# Changes to a minibinder against a streptococcal GNAT acetyltransferase

The binder covered a broad surface of its target, a GNAT family acetyltransferase from Streptococcus. This surface combined strands available for backbone pairing with aromatic and aliphatic patches, bordered by helices and charged residues. All structures and binding outcomes here came from computational prediction, and none was measured.

Target sequence: MESLANDLVDCPPGKELSDKYFLGFWDKERLVAILDLIDGYPTEDTAYIGLFMVDSRLAGQGLGSKIIAELLSQLATHFKKVRLGYVESNPQASHFWSKVGFCPTGEVKELAGKTIVIAEYALDEY

Starting binder, 76 residues: MSLRERLKRLSVGGLSVYFLSPRDPDGRFRYEADDDDDPVEVTITPADDDDDVLVVTVTTGSTSRRRRLRASRRLQ

In silico complex, binder last:
């Protein structure tokens, strides 16, 4: 019952909407993915992905992986790492984030009765 | 180059990348583009039947199109 629309306007502690970048990915006039990126959470050297959604008809076609790979490439000059959380009981999310190179940090959070696995990707220019 | 400018340069296989700006708390967003020829409004609402799905309506002029997006994760 928790609203995903509220997630679009919610900010983690210490951040405001001006720190959020909502990206829409368009195939011509079709919005096929959205990504919520937060500048500097929990630290200034970290970008946080708050939400990533892909058109359900396009799931499994590699679009999500291509989007994340390009995003990581563009973020490497601004941040040292990217951080996110995914629902542990969602095997699609676990498989996706692992496949694109995110590694669980060992941290978990409990939220609304679900376990959230925290994962990070190290952005390394060297 | 600023983060905003770098995000505008994302290149993903023929997709265009634009920002969405929240218009109000009930899920309406303005489409932000570098050149604004036509007004575009995006309404994003939760699906009644699935907690992991958002229903997206894109309105350009008088035309509206509906799509369902599936979440890969939640923020908190």
């Amino acid at each position: 019952m928790e609203s995903l629309a509220n997630d679009l306007v919610d900010c983690p502690p210490g951040k405001e909407l001006s720190d959020k970048y909502f990206l829409g990915f368009w195939d011509k006039e079709r919005l096929v993915a959205i990504l919520d990126l937060i500048d500097g959470y929990p630290t200034e050297d970290t970008a946080y992905i708050g939400l990533f959604m892909v058109d359900s008809r396009l799931a499994g076609q590699g679009l999500g992986s291509k989007i994340i790979a390009e995003l990581l490439s563009q973020l490497a000059t601004h941040f040292k790492k990217v951080r996110l959380g995914y629902v542990e009981s969602n095997p699609q999310a676990s498989h996706f984030w692992s496949k694109v190179g995110f590694c669980p940090t060992g941290e978990v959070k409990e939220l609304a009765g679900k376990t959230i696995v925290i994962a990070e990707y190290a952005l390394d220019e060297y | 180059m600023s983060l905003r400018e770098r995000l505008k340069r994302l290149s993903v296989g023929g997709l265009s990348v634009y920002f969405l700006s929240p218009r109000d708390p009930d899920g309406r967003f303005r489409y932000e583009a570098d050149d604004d020829d036509d007004p575009v409004e995006v309404t994003i609402t939760p699906a009644d039947d699935d907690d992991d799905v958002l229903v997206v309506t894109v309105t350009t002029g008088s035309t509206s199109r509906r799509r369902r997006l599936r979440a890969s994760r939640r923020l908190q």

Each round was compared with the baseline, the best design up to that point.

## Round 1: R67E

For the R67E variant, predicted binding persisted essentially unchanged. On the binder's fifth strand, R67 had formed a salt bridge with target D55 while close to the like charges of R30 and R57. Glutamate bridged to target R30 instead, apparently an even trade, and was not kept.

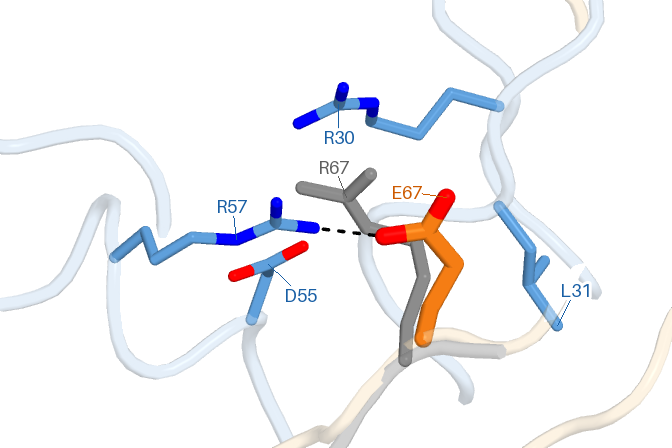
R67E beside target R30, D55 and R57, with the old side chain gray, the new one orange and target residues blue. Only one of the repeated predictions is pictured each time, with dashes for its possible hydrogen bonds; the description keeps to bonds found in a majority of the models.

## Round 2: T60R+R73A

With T60R+R73A introduced, computed affinity rose sharply. On the fourth strand, R60 formed a salt bridge with target E29, where threonine had made no stable contact. Alanine at 73 gave up arginine's hydrogen bonds to the target backbone at G50 and G85, but stayed against W97 and paired its backbone with F52. The new charge pair or better strand pairing could explain the gain; neither change was tested alone. Both entered the baseline.

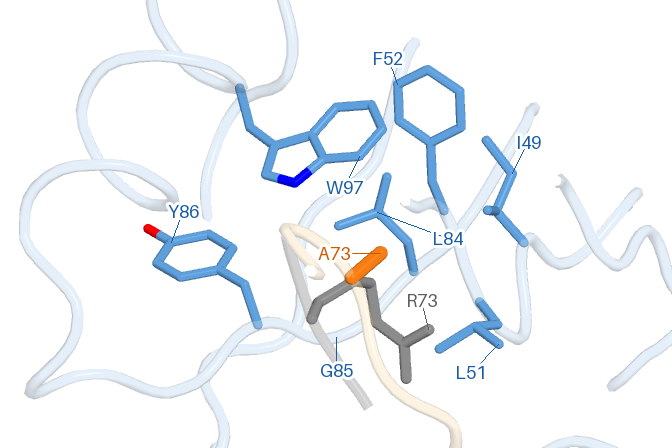
R73A with target F52, G85, Y86 and W97.

## Round 3: V12L+V58I

Variant V12L+V58I showed a loss in predicted affinity. In the loop after the binder's helix, L12 reached target F25 but left K66. On the fourth strand, I58 kept valine's partners, target W26 and L31, while binder V42 lost touch with L31. The extra bulk may have disturbed a close fit, and the pair was dropped.

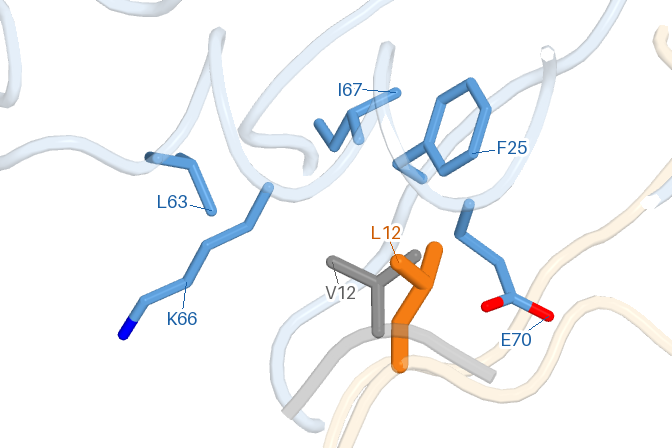
V12L with target F25, K66, I67 and E70.

## Round 4: L10E+S72R

Relative to the baseline, L10E+S72R weakened the modelled association. Binder loop residue L10 had nestled among target F25, E70, L71 and Q74, whereas glutamate only grazed Q74. R72 preserved backbone pairing with target F52 but lost A93. Placing a charge against a largely hydrophobic patch was a plausible cost. Neither change was kept.

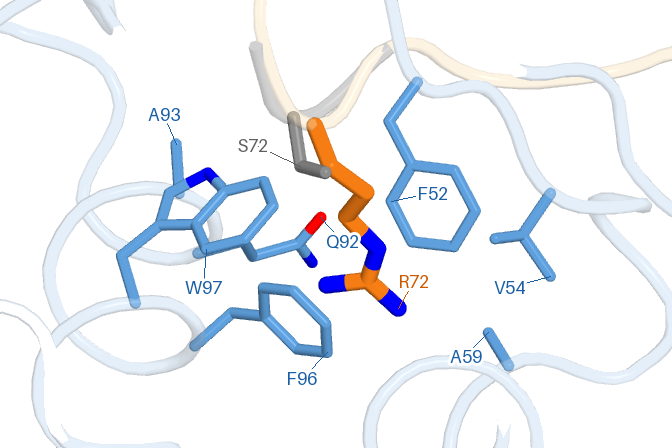
S72R with target F52, A93 and W97.

## Round 5: Y18R+A33D

Y18R+A33D seemed to diminish affinity in the prediction. On the first strand, R18 retained tyrosine's backbone bond to target G24 and its contact with W26, while loop residue 33 lost a marginal touch on W26. These small differences did not clearly explain the result. The baseline stood.

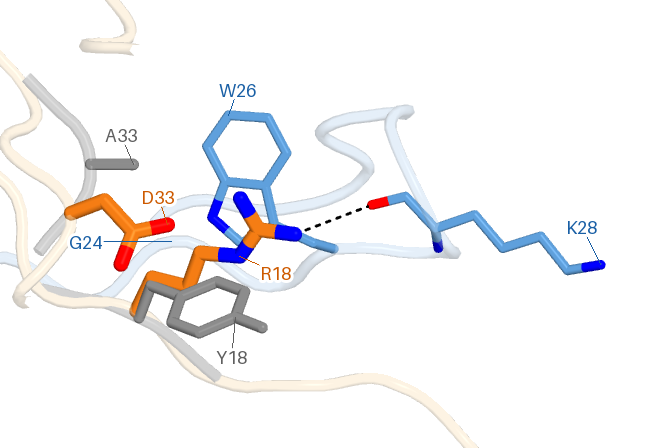
Y18R+A33D with target G24, W26 and K28.

## Round 6: Y31R+Q76R

Y31R+Q76R was predicted to raise affinity for the target. On the second strand, Y31 had rested on target L8 and F22; arginine instead lay against W26 and formed a salt bridge with E29. At the binder's C terminus, R76 made firmer contact with target L111. Arginine offers both a long aliphatic stem and a charged tip, which may have suited either site. The pair joined the baseline.

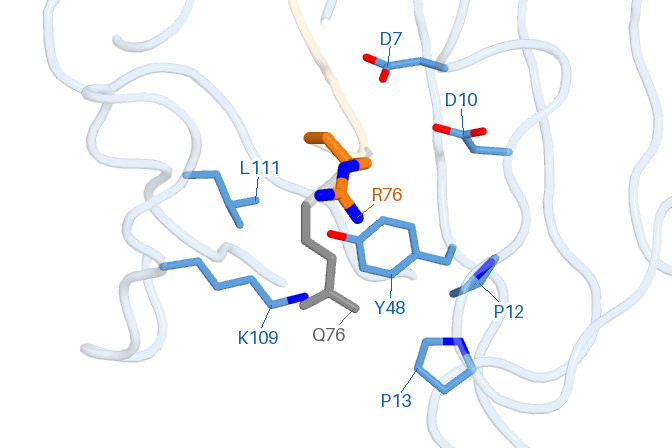
Q76R with target D7, D10, Y48 and L111.

## Round 7: Y18A+R74Y

For the Y18A+R74Y variant, binding probably deteriorated, according to the prediction. A18 kept its backbone bond but was too short to reach target W26. On the fifth strand, Y74 met target V87 and removed a like charge near K114, but surrendered the L4 contact and the D7 salt bridge. Either position could have been responsible, and both changes were discarded.

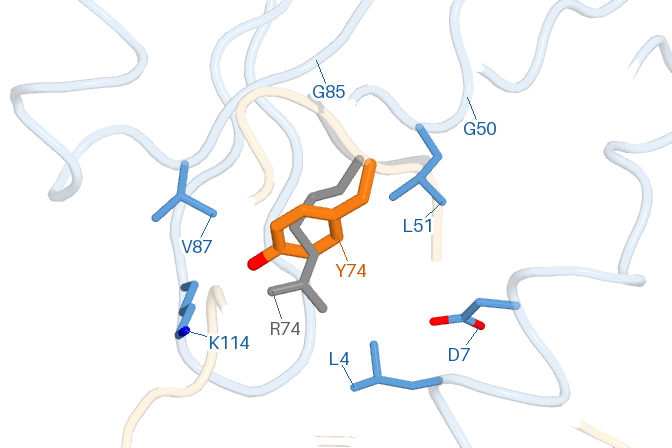
R74Y with target L4, D7, V87 and K114.

## Round 8: P22D+V58L

With P22D+V58L introduced, computed affinity fell steeply. On the first strand, aspartate lost proline's light contact with target F22. L58 still touched target W26 and L31, but binder V40 lost W26 and binder V42 lost L31. Leucine may have crowded its neighbours, or aspartate may have suited its nonpolar surroundings poorly. The baseline was retained.

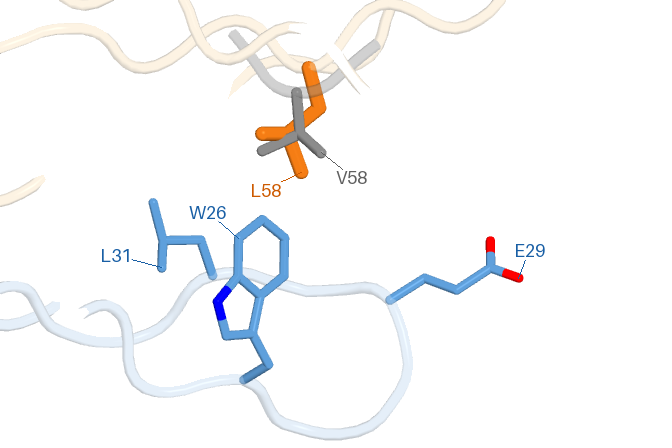
V58L with target W26, E29 and L31.

## Round 9: R70L

Variant R70L registered a loss in modelled affinity and was set aside. This fifth-strand position paired with the backbone of target V54 before and after, so its own contacts offered no explanation. An indirect effect was possible, since losses elsewhere included the salt bridge from binder R31 to target E29.

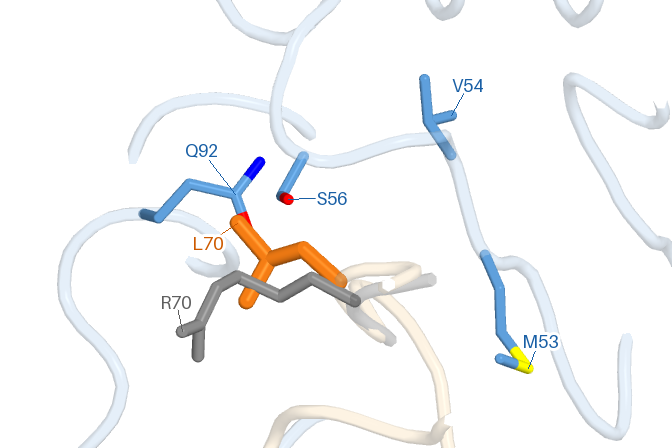
R70L with target M53, V54, S56 and Q92.

## Round 10: L69F

Relative to the baseline, L69F strengthened the predicted association. On the fifth strand, phenylalanine kept leucine's contacts with target A33, M53, V54 and D55, and exchanged I34 for L31 and V32. The broad ring probably covered this mostly hydrophobic stretch of sheet more fully. L69F was carried forward.

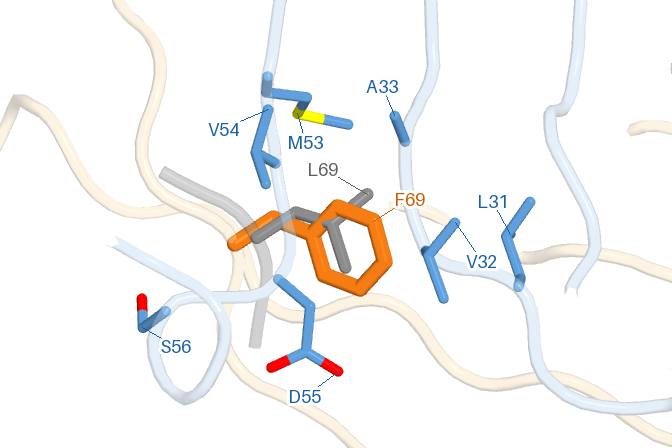
L69F with target L31, V32, A33, M53, V54 and D55.

## Round 11: R31K

R31K seemed to leave computed affinity intact. In this baseline, binder R31 lay against target W26 without its earlier salt bridge, and lysine did likewise. Either long, positive side chain apparently served, and arginine stayed.

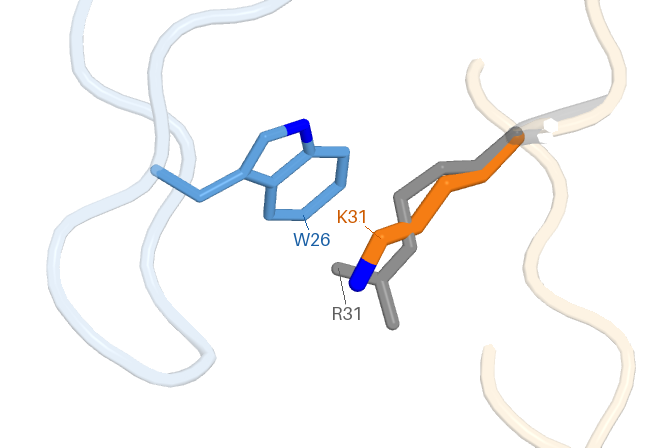
R31K with target W26.

## Round 12: R6A

R6A was predicted to leave affinity about the same. From the binder's helix, R6 had hydrogen-bonded to target Q74 and T77 and leaned on H78; alanine merely brushed Q74 and H78. Those polar bonds may have added little over contact with water. The change was not adopted.

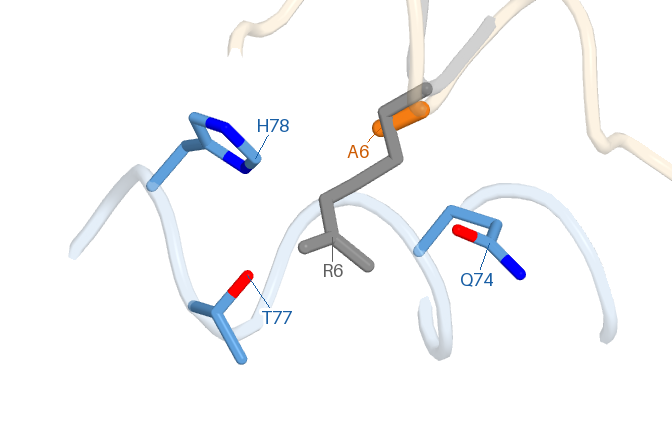
R6A with target Q74, T77 and H78.

## Round 13: F29I+R68N

For the F29I+R68N variant, predicted binding deteriorated. On the second strand, F29 had sat against target L8 and F22, but isoleucine found no lasting partner. N68 preserved arginine's backbone bonds to target S56. The missing ring was therefore the likelier cause, though it was not isolated. Neither change was retained.

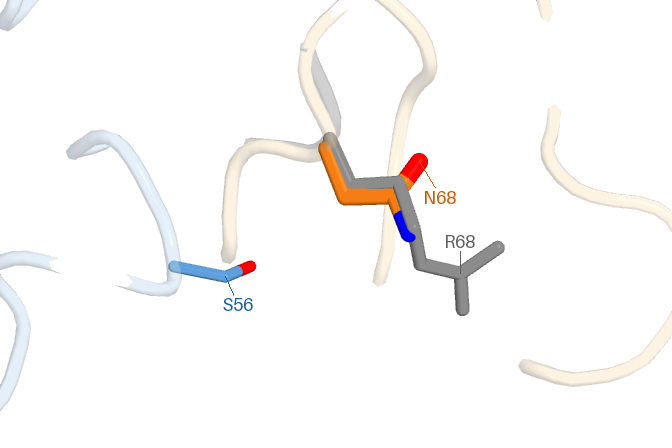
R68N with target S56.

## Round 14: F29K+V58L

With F29K+V58L introduced, modelled affinity fell a long way. K29 lost the ring's contacts with target L8 and F22. L58 held target L31 but left W26, as did binder R31 and V42. Disturbing both hydrophobic patches together may explain the size of the drop. The baseline stood.

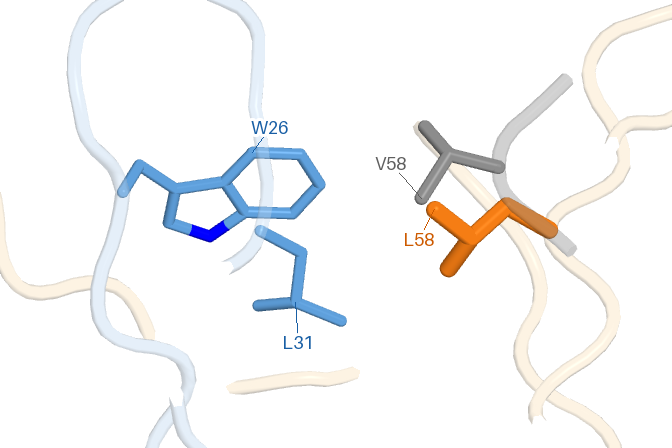
V58L with target W26 and L31.

## Round 15: A71V

Variant A71V showed no appreciable change in predicted affinity. On the fifth strand, alanine had only skimmed the target. Valine settled against target M53 and made a backbone hydrogen bond to N90, while binder D52 lost its own bond to N90. These effects may have cancelled, and alanine remained.

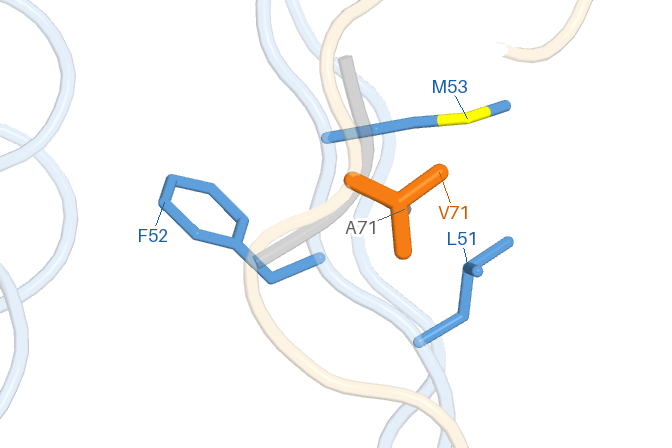
A71V with target L51, F52 and M53.

## Round 16: L7F+V58P

Relative to the baseline, L7F+V58P greatly weakened the computed association. In the helix, F7 added target L71 and L75 to leucine's partners, although binder L10 lost L71. P58 no longer engaged target W26 or L31. Proline lacks a backbone NH and may have distorted the fourth strand, but crowding by F7 could also have contributed. Both were dropped.

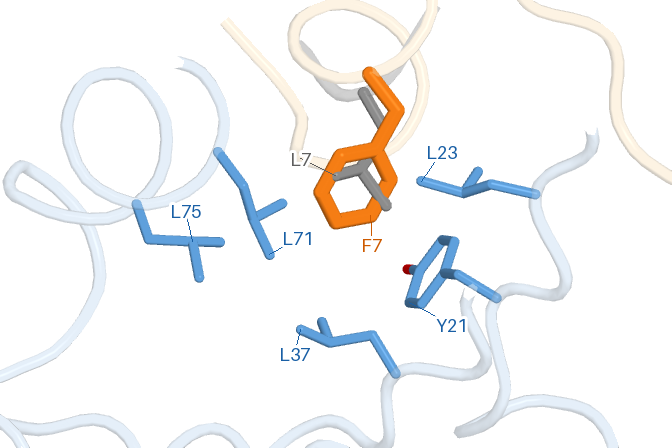
L7F with target Y21, L23, L37, L71 and L75.

## Round 17: L7R+D52Q

L7R+D52Q seemed to diminish predicted affinity severely. R7 lost leucine's contacts with target Y21, L23 and L37, and the neighbouring helix residues L3 and R6 also loosened their hold. In a binder loop, Q52 lost aspartate's hydrogen bond to target N90. A charge facing the hydrophobic patch probably unsettled the helix, though its share was not separated. The pair was not kept.

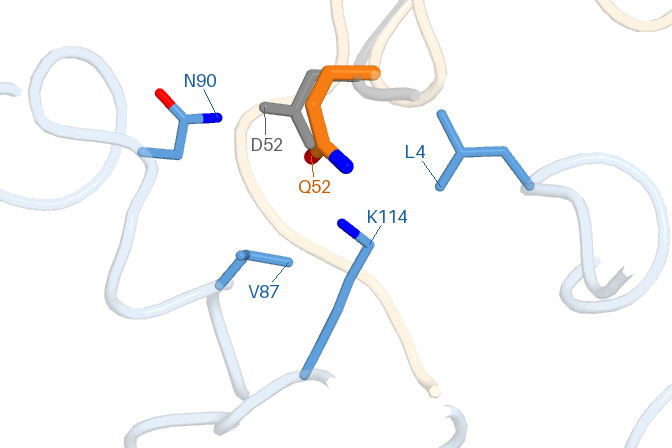
D52Q with target L4, V87, N90 and K114.

## The resulting design

The best design was the baseline from round 10, carrying Y31R+T60R+L69F+R73A+Q76R. It was predicted to bind far better than the starting binder, with a confidently modelled interface.

Final sequence: MSLRERLKRLSVGGLSVYFLSPRDPDGRFRREADDDDDPVEVTITPADDDDDVLVVTVTRGSTSRRRRFRASARLR

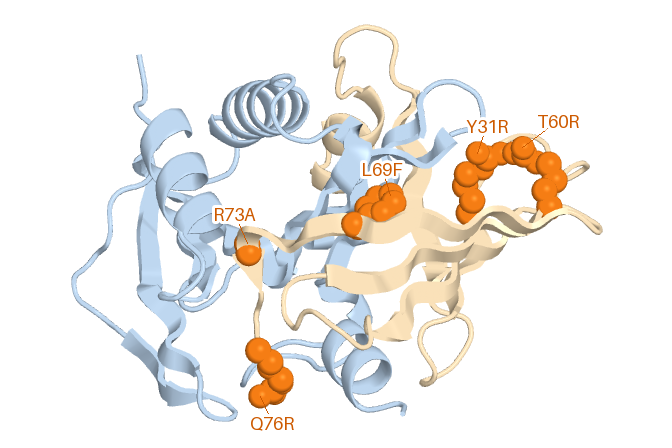
The whole final complex, with the target pale blue, the binder pale orange and side chains that differ from the start as orange spheres.

## What the target wanted from a binder

The predictions favored backbone pairing of the binder's first strand with target F22, G24 and W26, and of its fifth strand with target F52, V54 and S56. Around this framework they favored hydrophobic binder residues: leucine at 7 and 10, phenylalanine at 29 and 69, and a compact valine at 58. Of these preferences, only F69 was isolated by a single change.

Paired changes supported arginine at binder 60 near target E29, alanine at 73 beside target W97, a long positive side chain at 31 against target W26, and arginine at 76, which ended up bridging to target D7 and D10. Binder positions 6, 67 and 71 tolerated the alternatives tried.

The predictions disfavored leucine at binder 70, along with variants that put charge at 7, 10, 22 or 29, removed the ring at 18 or 29, or replaced V58 with a larger residue or proline.